Q: The target is a cullin neddylation domain-containing protein from Digenea.

Target sequence: MPLTPENQVQSITVKESEPERQETRARADENRRYVIEATIVRVMKARKTLGHGQLVVEVIEQLKSRFVPTPVMIKQRIESLIEREFLARMEDDRRVYRYLA

Starting nanobody, numbered sequentially: DVQLVESGGGLVQPGGSLRLSCAASGRPLSKFLTGWFRQAPGKAREFVVAIYPNDATYDAVSLEGRFTISRDNAKNTVYLQINSLRPEDTAVYYCASVGVNDLSEDDERGLFDYWGQGTLVTVSS

Structure prediction before any mutation:
């Protein structure tokens, strides 16, 4: 039972795009997550320290012409960035984030 | 503090439309995240739609865009337009808000600090 943890790069053995709506939605969702994360990082690099509510508002302001993330979507991306050590919570106020260089 | 008063509920026929109002007093809703929830008999309260201070909106995917939120800052009032009404839309509708600086990491129900008393919408069949 050797289940090797490999990075499954989606191999394209067929050059043409799969037209299924489910795969298209999954790629769109992945792109949205990437865009939210990039926006959070850009805001946090400029601000260095910022509270949760203020971060949400700045992210919405920068993204509103493309799509409107929910507060939950933004929270999930913040948690991912904390887990990957791009951000940390402040010890004295866990609603405040600091950027990790 | 903010006080919210909903109005505009009533009895409507399937396929009809209705506009609910949420009048706020105390502080301007232009500084708040404001949204609508509903609670059908015997069901948990569920999220419908919300509007950010910058007028961006988001809604529950399951409602298929039949519910539109808007805000009139001059009247300090938020509206819910409900189209193509179905008997399943029968519920008490609640307006809710939270100041931008007080946004938390909670789920949609836990985000909102201020709630109205609700207005009943009945869709007859």

A: All structures and binding changes here are computational predictions, not observations.

Q: Does N101S+E105Y+D107F, in the binder's CDR3, favour or disfavour binding?

A: It strongly disfavours predicted binding, leaving no reliable pose. Binder E105 normally packs against target H52 and K75 and forms a salt bridge with R89, while N101 and D107 make little contact. Losing that charge pair may matter, but this step cannot separate the substitutions.

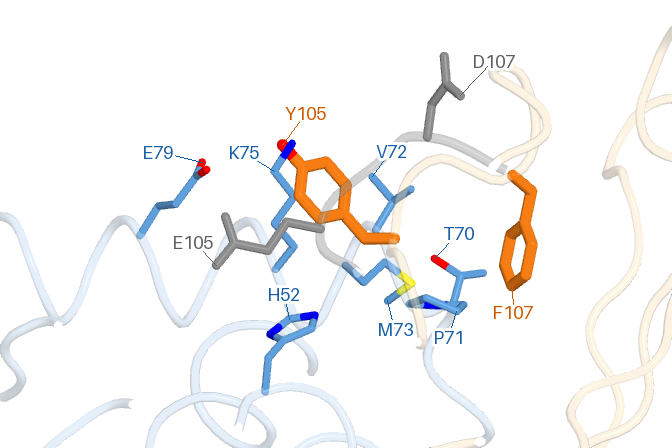
E105Y and D107F overlaid on the earlier pose near target H52, K75 and E79, with old side chains gray, new ones orange and target residues blue. Here and below, any dashes link polar atoms that lie close in one sampled model; only those that persist from model to model count as bonds in the text.

Q: Would E108L disrupt binding?

A: Yes, severely, in the prediction. E108 in CDR3 only grazes target V72, yet leucine leaves no dependable pose. So light a contact does not explain the loss.

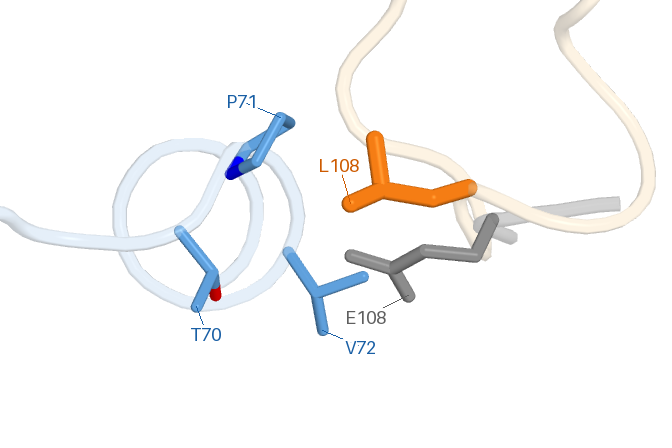
E108L overlaid on the earlier pose near target T70, P71 and V72.

Q: If S104G were the only difference, would binding remain the same?

A: No, it is predicted to increase. Serine brushes target H52 and R95, whereas glycine makes a backbone hydrogen bond to H52. Having no side chain may let CDR3 settle closer. This design becomes the parent sequence, the baseline for comparison.

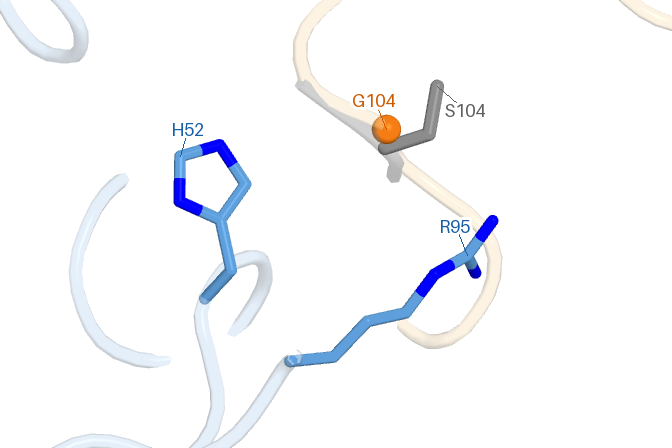
S104G with target H52 and R95.

Q: Comment on whether the neighbouring L103I favours binding.

A: It favours computed binding and is kept. Leucine packs against target G53 and V56, while isoleucine only skims H52, G53 and V57. The contacts do not explain the gain, though branching nearer the backbone might help shape the loop.

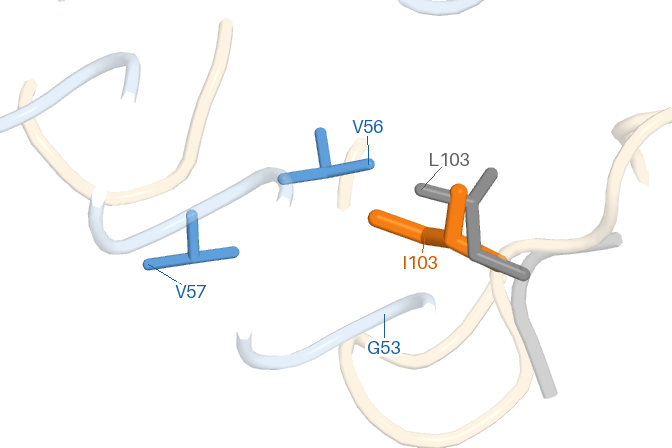
L103I with target G53, V56 and V57.

Q: Would N101D disrupt binding?

A: No, modelled binding looks undisturbed. Aspartate retains asparagine's hydrogen bond to target Q54 and adds a backbone bond to R95, without evident benefit. The parent sequence stays.

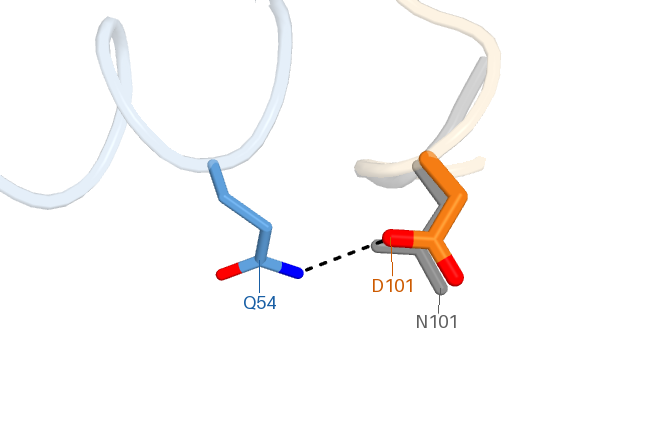
N101D with target Q54.

Q: With T57I+N101Y+L111W, would binding remain the same?

A: No, it is expected to fall sharply, with no credible pose. In the parent sequence, T57 in CDR2 grazes target V68, N101 bonds to Q54, and L111 in CDR3 rests on P71. All three grow, so crowding is plausible, but none can be singled out.

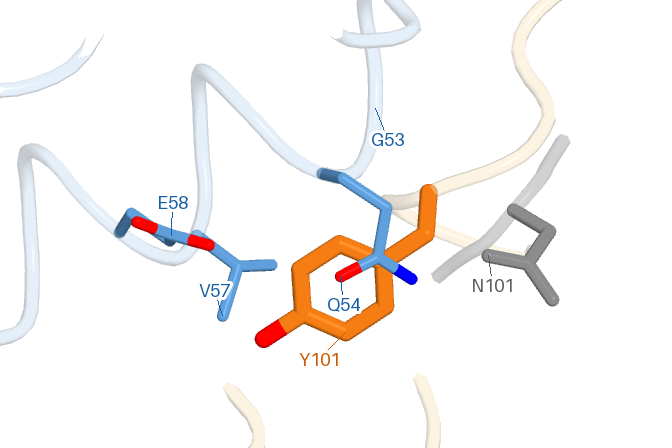
N101Y overlaid on the earlier pose near target G53, Q54, V57 and E58.

Q: Does Y58V, in CDR2, favour or disfavour binding?

A: It heavily disfavours predicted binding. The tyrosine lies against target T70 and P71, whereas valine scarcely reaches V68 and T70. Aromatic rings stack well on proline, and valine is probably too short to cover this surface.

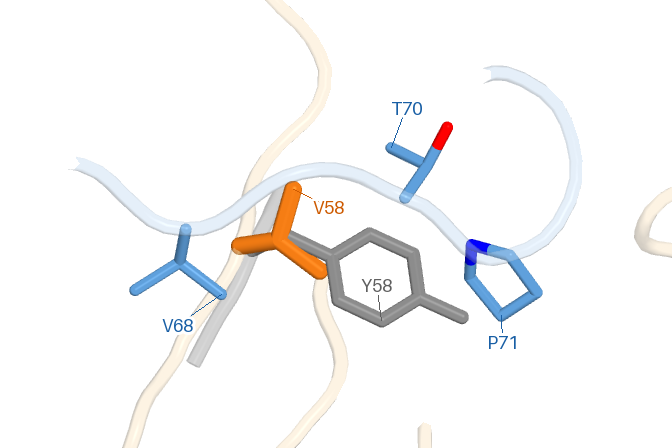
Y58V with target V68, T70 and P71.

Q: Would G99P+N101D+D102N disrupt binding?

A: No, it enhances predicted binding, and all three enter the parent sequence. Binder positions 99 and 102 have no stable contact before or after, and position 101 trades its bond to target Q54 for light contact with Q54 and R95. Elsewhere, binder P53 gains packing on target V57, and binder V100 on G53 and Q54. CDR3 may be better positioned, but the credit belongs to the set.

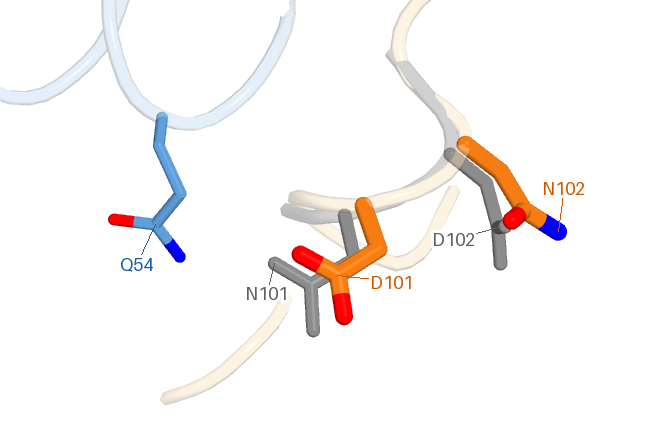
N101D and D102N with target Q54.

Q: If only L111I differed, would binding remain the same?

A: No, computed binding decreases. Both isomers pack on target P71, and binder Y58 gains contact with V68, but the packing just acquired by binder P53 and V100 disappears. The altered shape may shift how the nanobody sits.

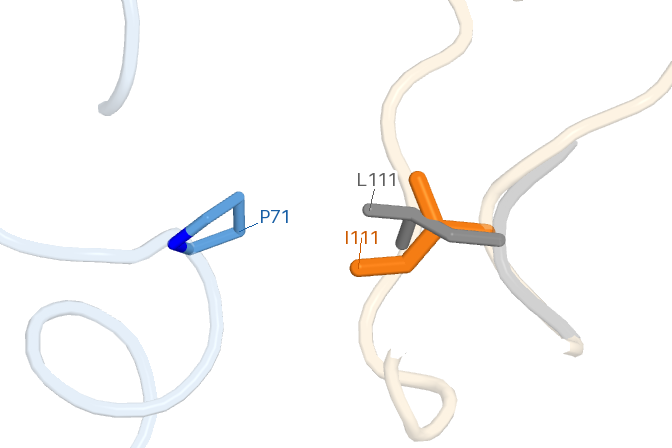
L111I with target P71.

Q: Comment on whether D101N+E105P+L111W favours binding.

A: It disfavours modelled binding by a wide margin. N101 makes a backbone bond to target R95, and W111 still meets P71. P105 keeps the H52 contact and the backbone bond to K75, but loses the K75 packing and R89 salt bridge. That loss is one possible cause, and tryptophan's bulk is another.

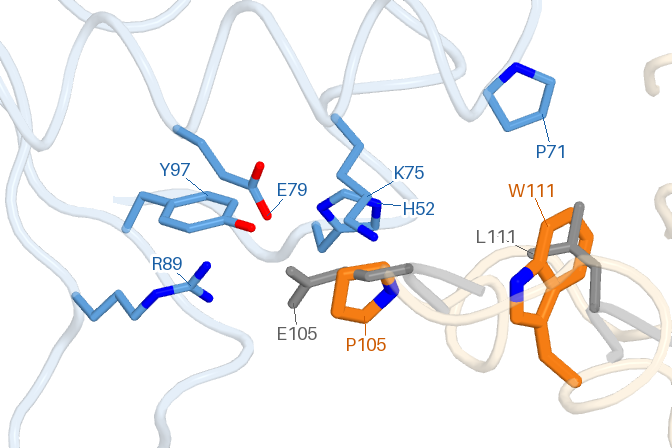
E105P and L111W with target H52, P71, K75 and R89.

Q: Would E105D disrupt binding?

A: Yes, predicted binding weakens. Aspartate still packs on target K75, but loses the backbone bond to it, the H52 contact and the R89 salt bridge. The charge is unchanged, so glutamate's extra carbon seems to supply necessary reach.

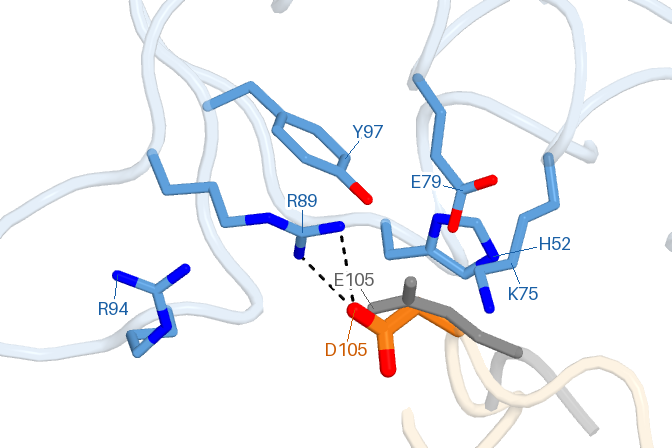
E105D with target H52, K75, E79 and R89.

Q: With E105Y alone, would binding remain the same?

A: No, it is expected to decrease. Tyrosine packs on target H52 and R95 and keeps the backbone bond to K75, but cannot form the salt bridge. Binder P53 and V100 also lose some packing. Glutamate's pairing with target R89 apparently outweighs its proximity to the like-charged E79.

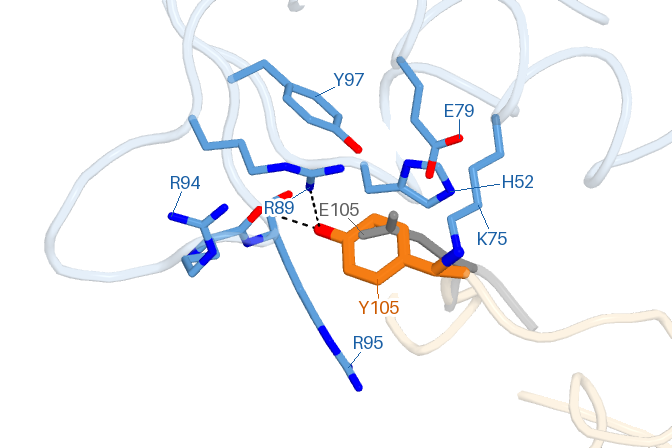
E105Y with target H52, K75, R89 and R95.

Q: Does L33F, in CDR1, favour or disfavour binding?

A: It greatly disfavours predicted binding, and no convincing pose emerges. Leucine only brushes target P71, so there is little contact to lose. The larger ring may crowd nearby interface residues.

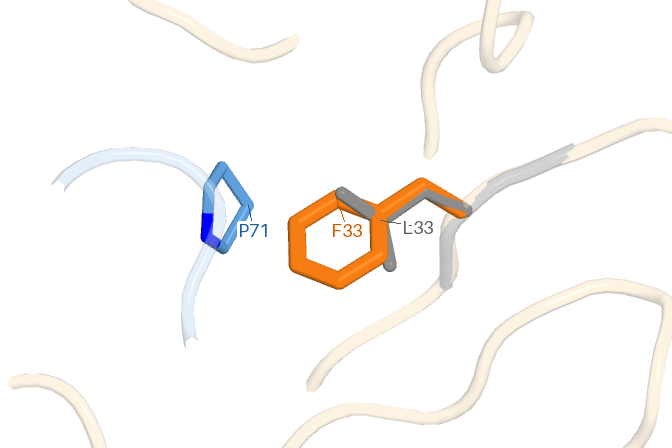
L33F overlaid on the earlier pose near target P71.

Q: Would Y52N, in CDR2, disrupt binding?

A: Yes, drastically: the model finds no reliable pose. Binder Y52 packs against target I60, V68 and P71 and hydrogen-bonds to the backbone of P69. Small, polar asparagine probably cannot fill this hydrophobic patch.

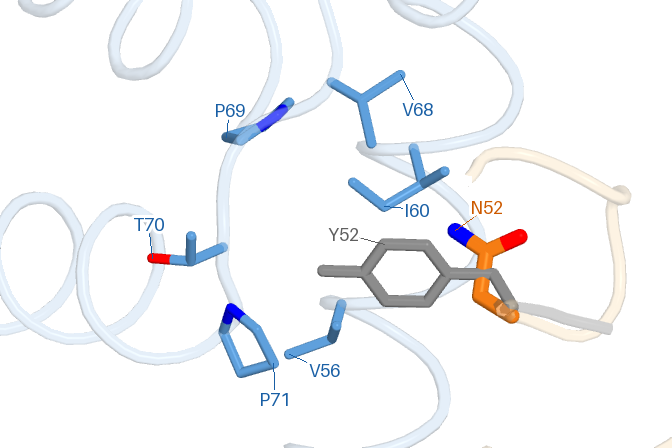
Y52N overlaid on the earlier pose near target I60, V68, P69 and P71.

Q: With Y52F instead, would binding remain the same?

A: No, computed binding decreases. The ring packs on target V56, I60 and P71, but the P69 bond and V68 contact vanish, as does some packing by binder P53 and V100. The ring appears to preserve docking, with tyrosine's hydroxyl refining its position.

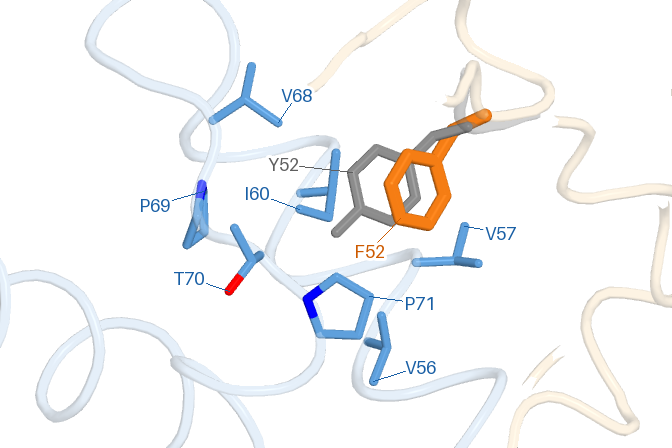
Y52F with target V56, I60, P69 and P71.

Q: Comment on whether V100P+I103L+G104D favours binding.

A: It strongly disfavours predicted binding. Binder D104 forms salt bridges with target K75 and R89, and D106 with K75, but both sit near the acidic E79. Binder E105 loses its H52 packing and K75 backbone bond, and the bond from position 104 to H52 goes too. P100 loses target Q54, binder P53 loses V57, and L103 packs on V56 and P71. No substitution is isolated, but the new salt bridges evidently do not offset the rearrangement.

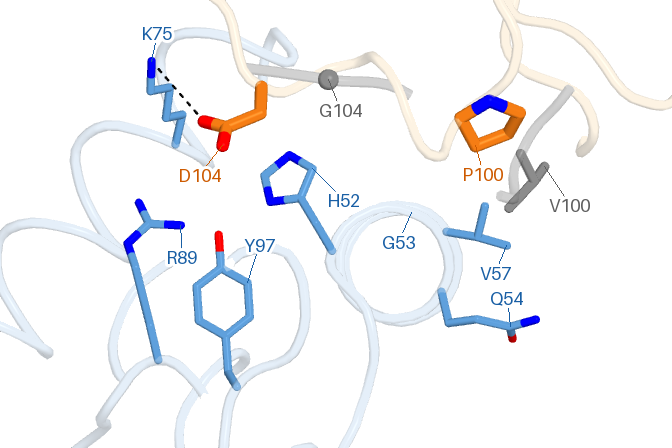
G104D and V100P with target H52, Q54, K75 and R89.

Q: Would Y52Q disrupt binding?

A: Yes, predicted binding collapses, without a trustworthy pose. Glutamine is longer than asparagine and can hydrogen-bond, but presumably it also lacks the broad face that tyrosine presents to target I60, V68 and P71.

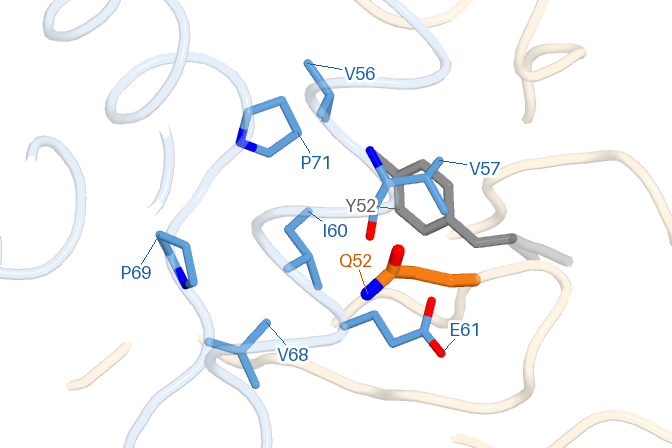
Y52Q overlaid on the earlier pose near target I60, V68, P69 and P71.

Q: If only E108D differed, would binding remain the same?

A: No, modelled binding decreases. Glutamate lightly touches target T70, P71 and V72, while aspartate makes no lasting contact, and binder V100 loses its packing on G53 and Q54. Since leucine also fares poorly here, both length and charge may count.

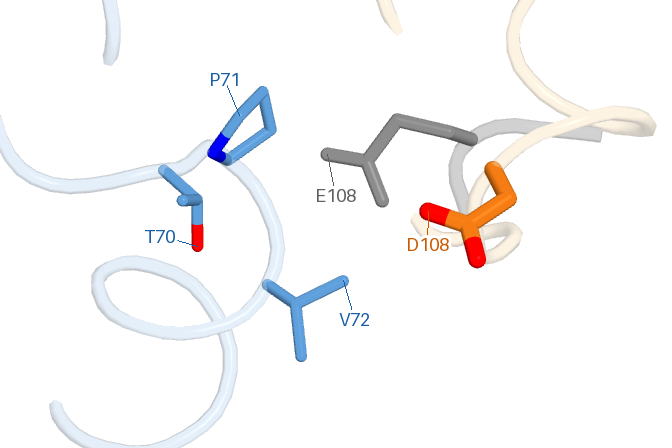
E108D with target T70, P71 and V72.

Q: Does G104S favour or disfavour binding?

A: It disfavours predicted binding. Serine retains the backbone bond to target H52, but binder V100 loses contact with G53. That bond therefore seems insufficient to explain glycine's advantage, which may lie in the loop shape it permits.

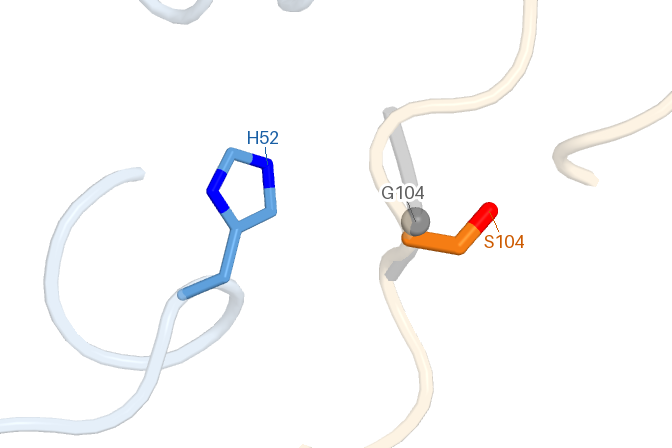
G104S with target H52.

Q: Which design comes out best?

A: The one carrying G99P+N101D+D102N+L103I+S104G. It is predicted to bind far better than the start, with a confidently modelled interface.

Its sequence: DVQLVESGGGLVQPGGSLRLSCAASGRPLSKFLTGWFRQAPGKAREFVVAIYPNDATYDAVSLEGRFTISRDNAKNTVYLQINSLRPEDTAVYYCASVPVDNIGEDDERGLFDYWGQGTLVTVSS

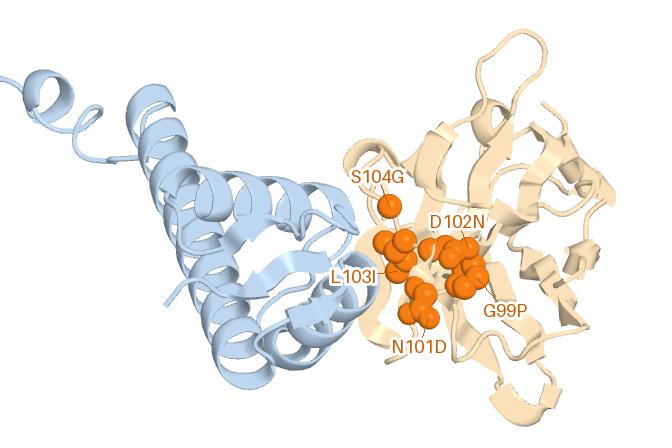
The final complex, with the target pale blue, the binder pale orange and side chains differing from the start as orange spheres.

Q: What does this target want from a binder?

A: The predictions favour tyrosines at binder positions 52 and 58. The first covers target I60, V68 and P71 and bonds to the P69 backbone, while the second lies on T70 and P71. Binder L111 also packs on P71, A56 meets V68, and N54 bonds to E61. Binder P53 and V100 cover target V57, with V100 also reaching G53 and Q54.

In CDR3, they favour isoleucine at 103, glycine at 104 beside target H52, and glutamate at 105, long enough to pair with R89. P99, D101 and N102 are supported as a group.

They disfavour removing either aromatic ring, shortening or neutralising binder E105 or E108, enlarging L33, and reshaping L111. Even lightly touching residues can matter, and added contacts do not guarantee better predicted binding.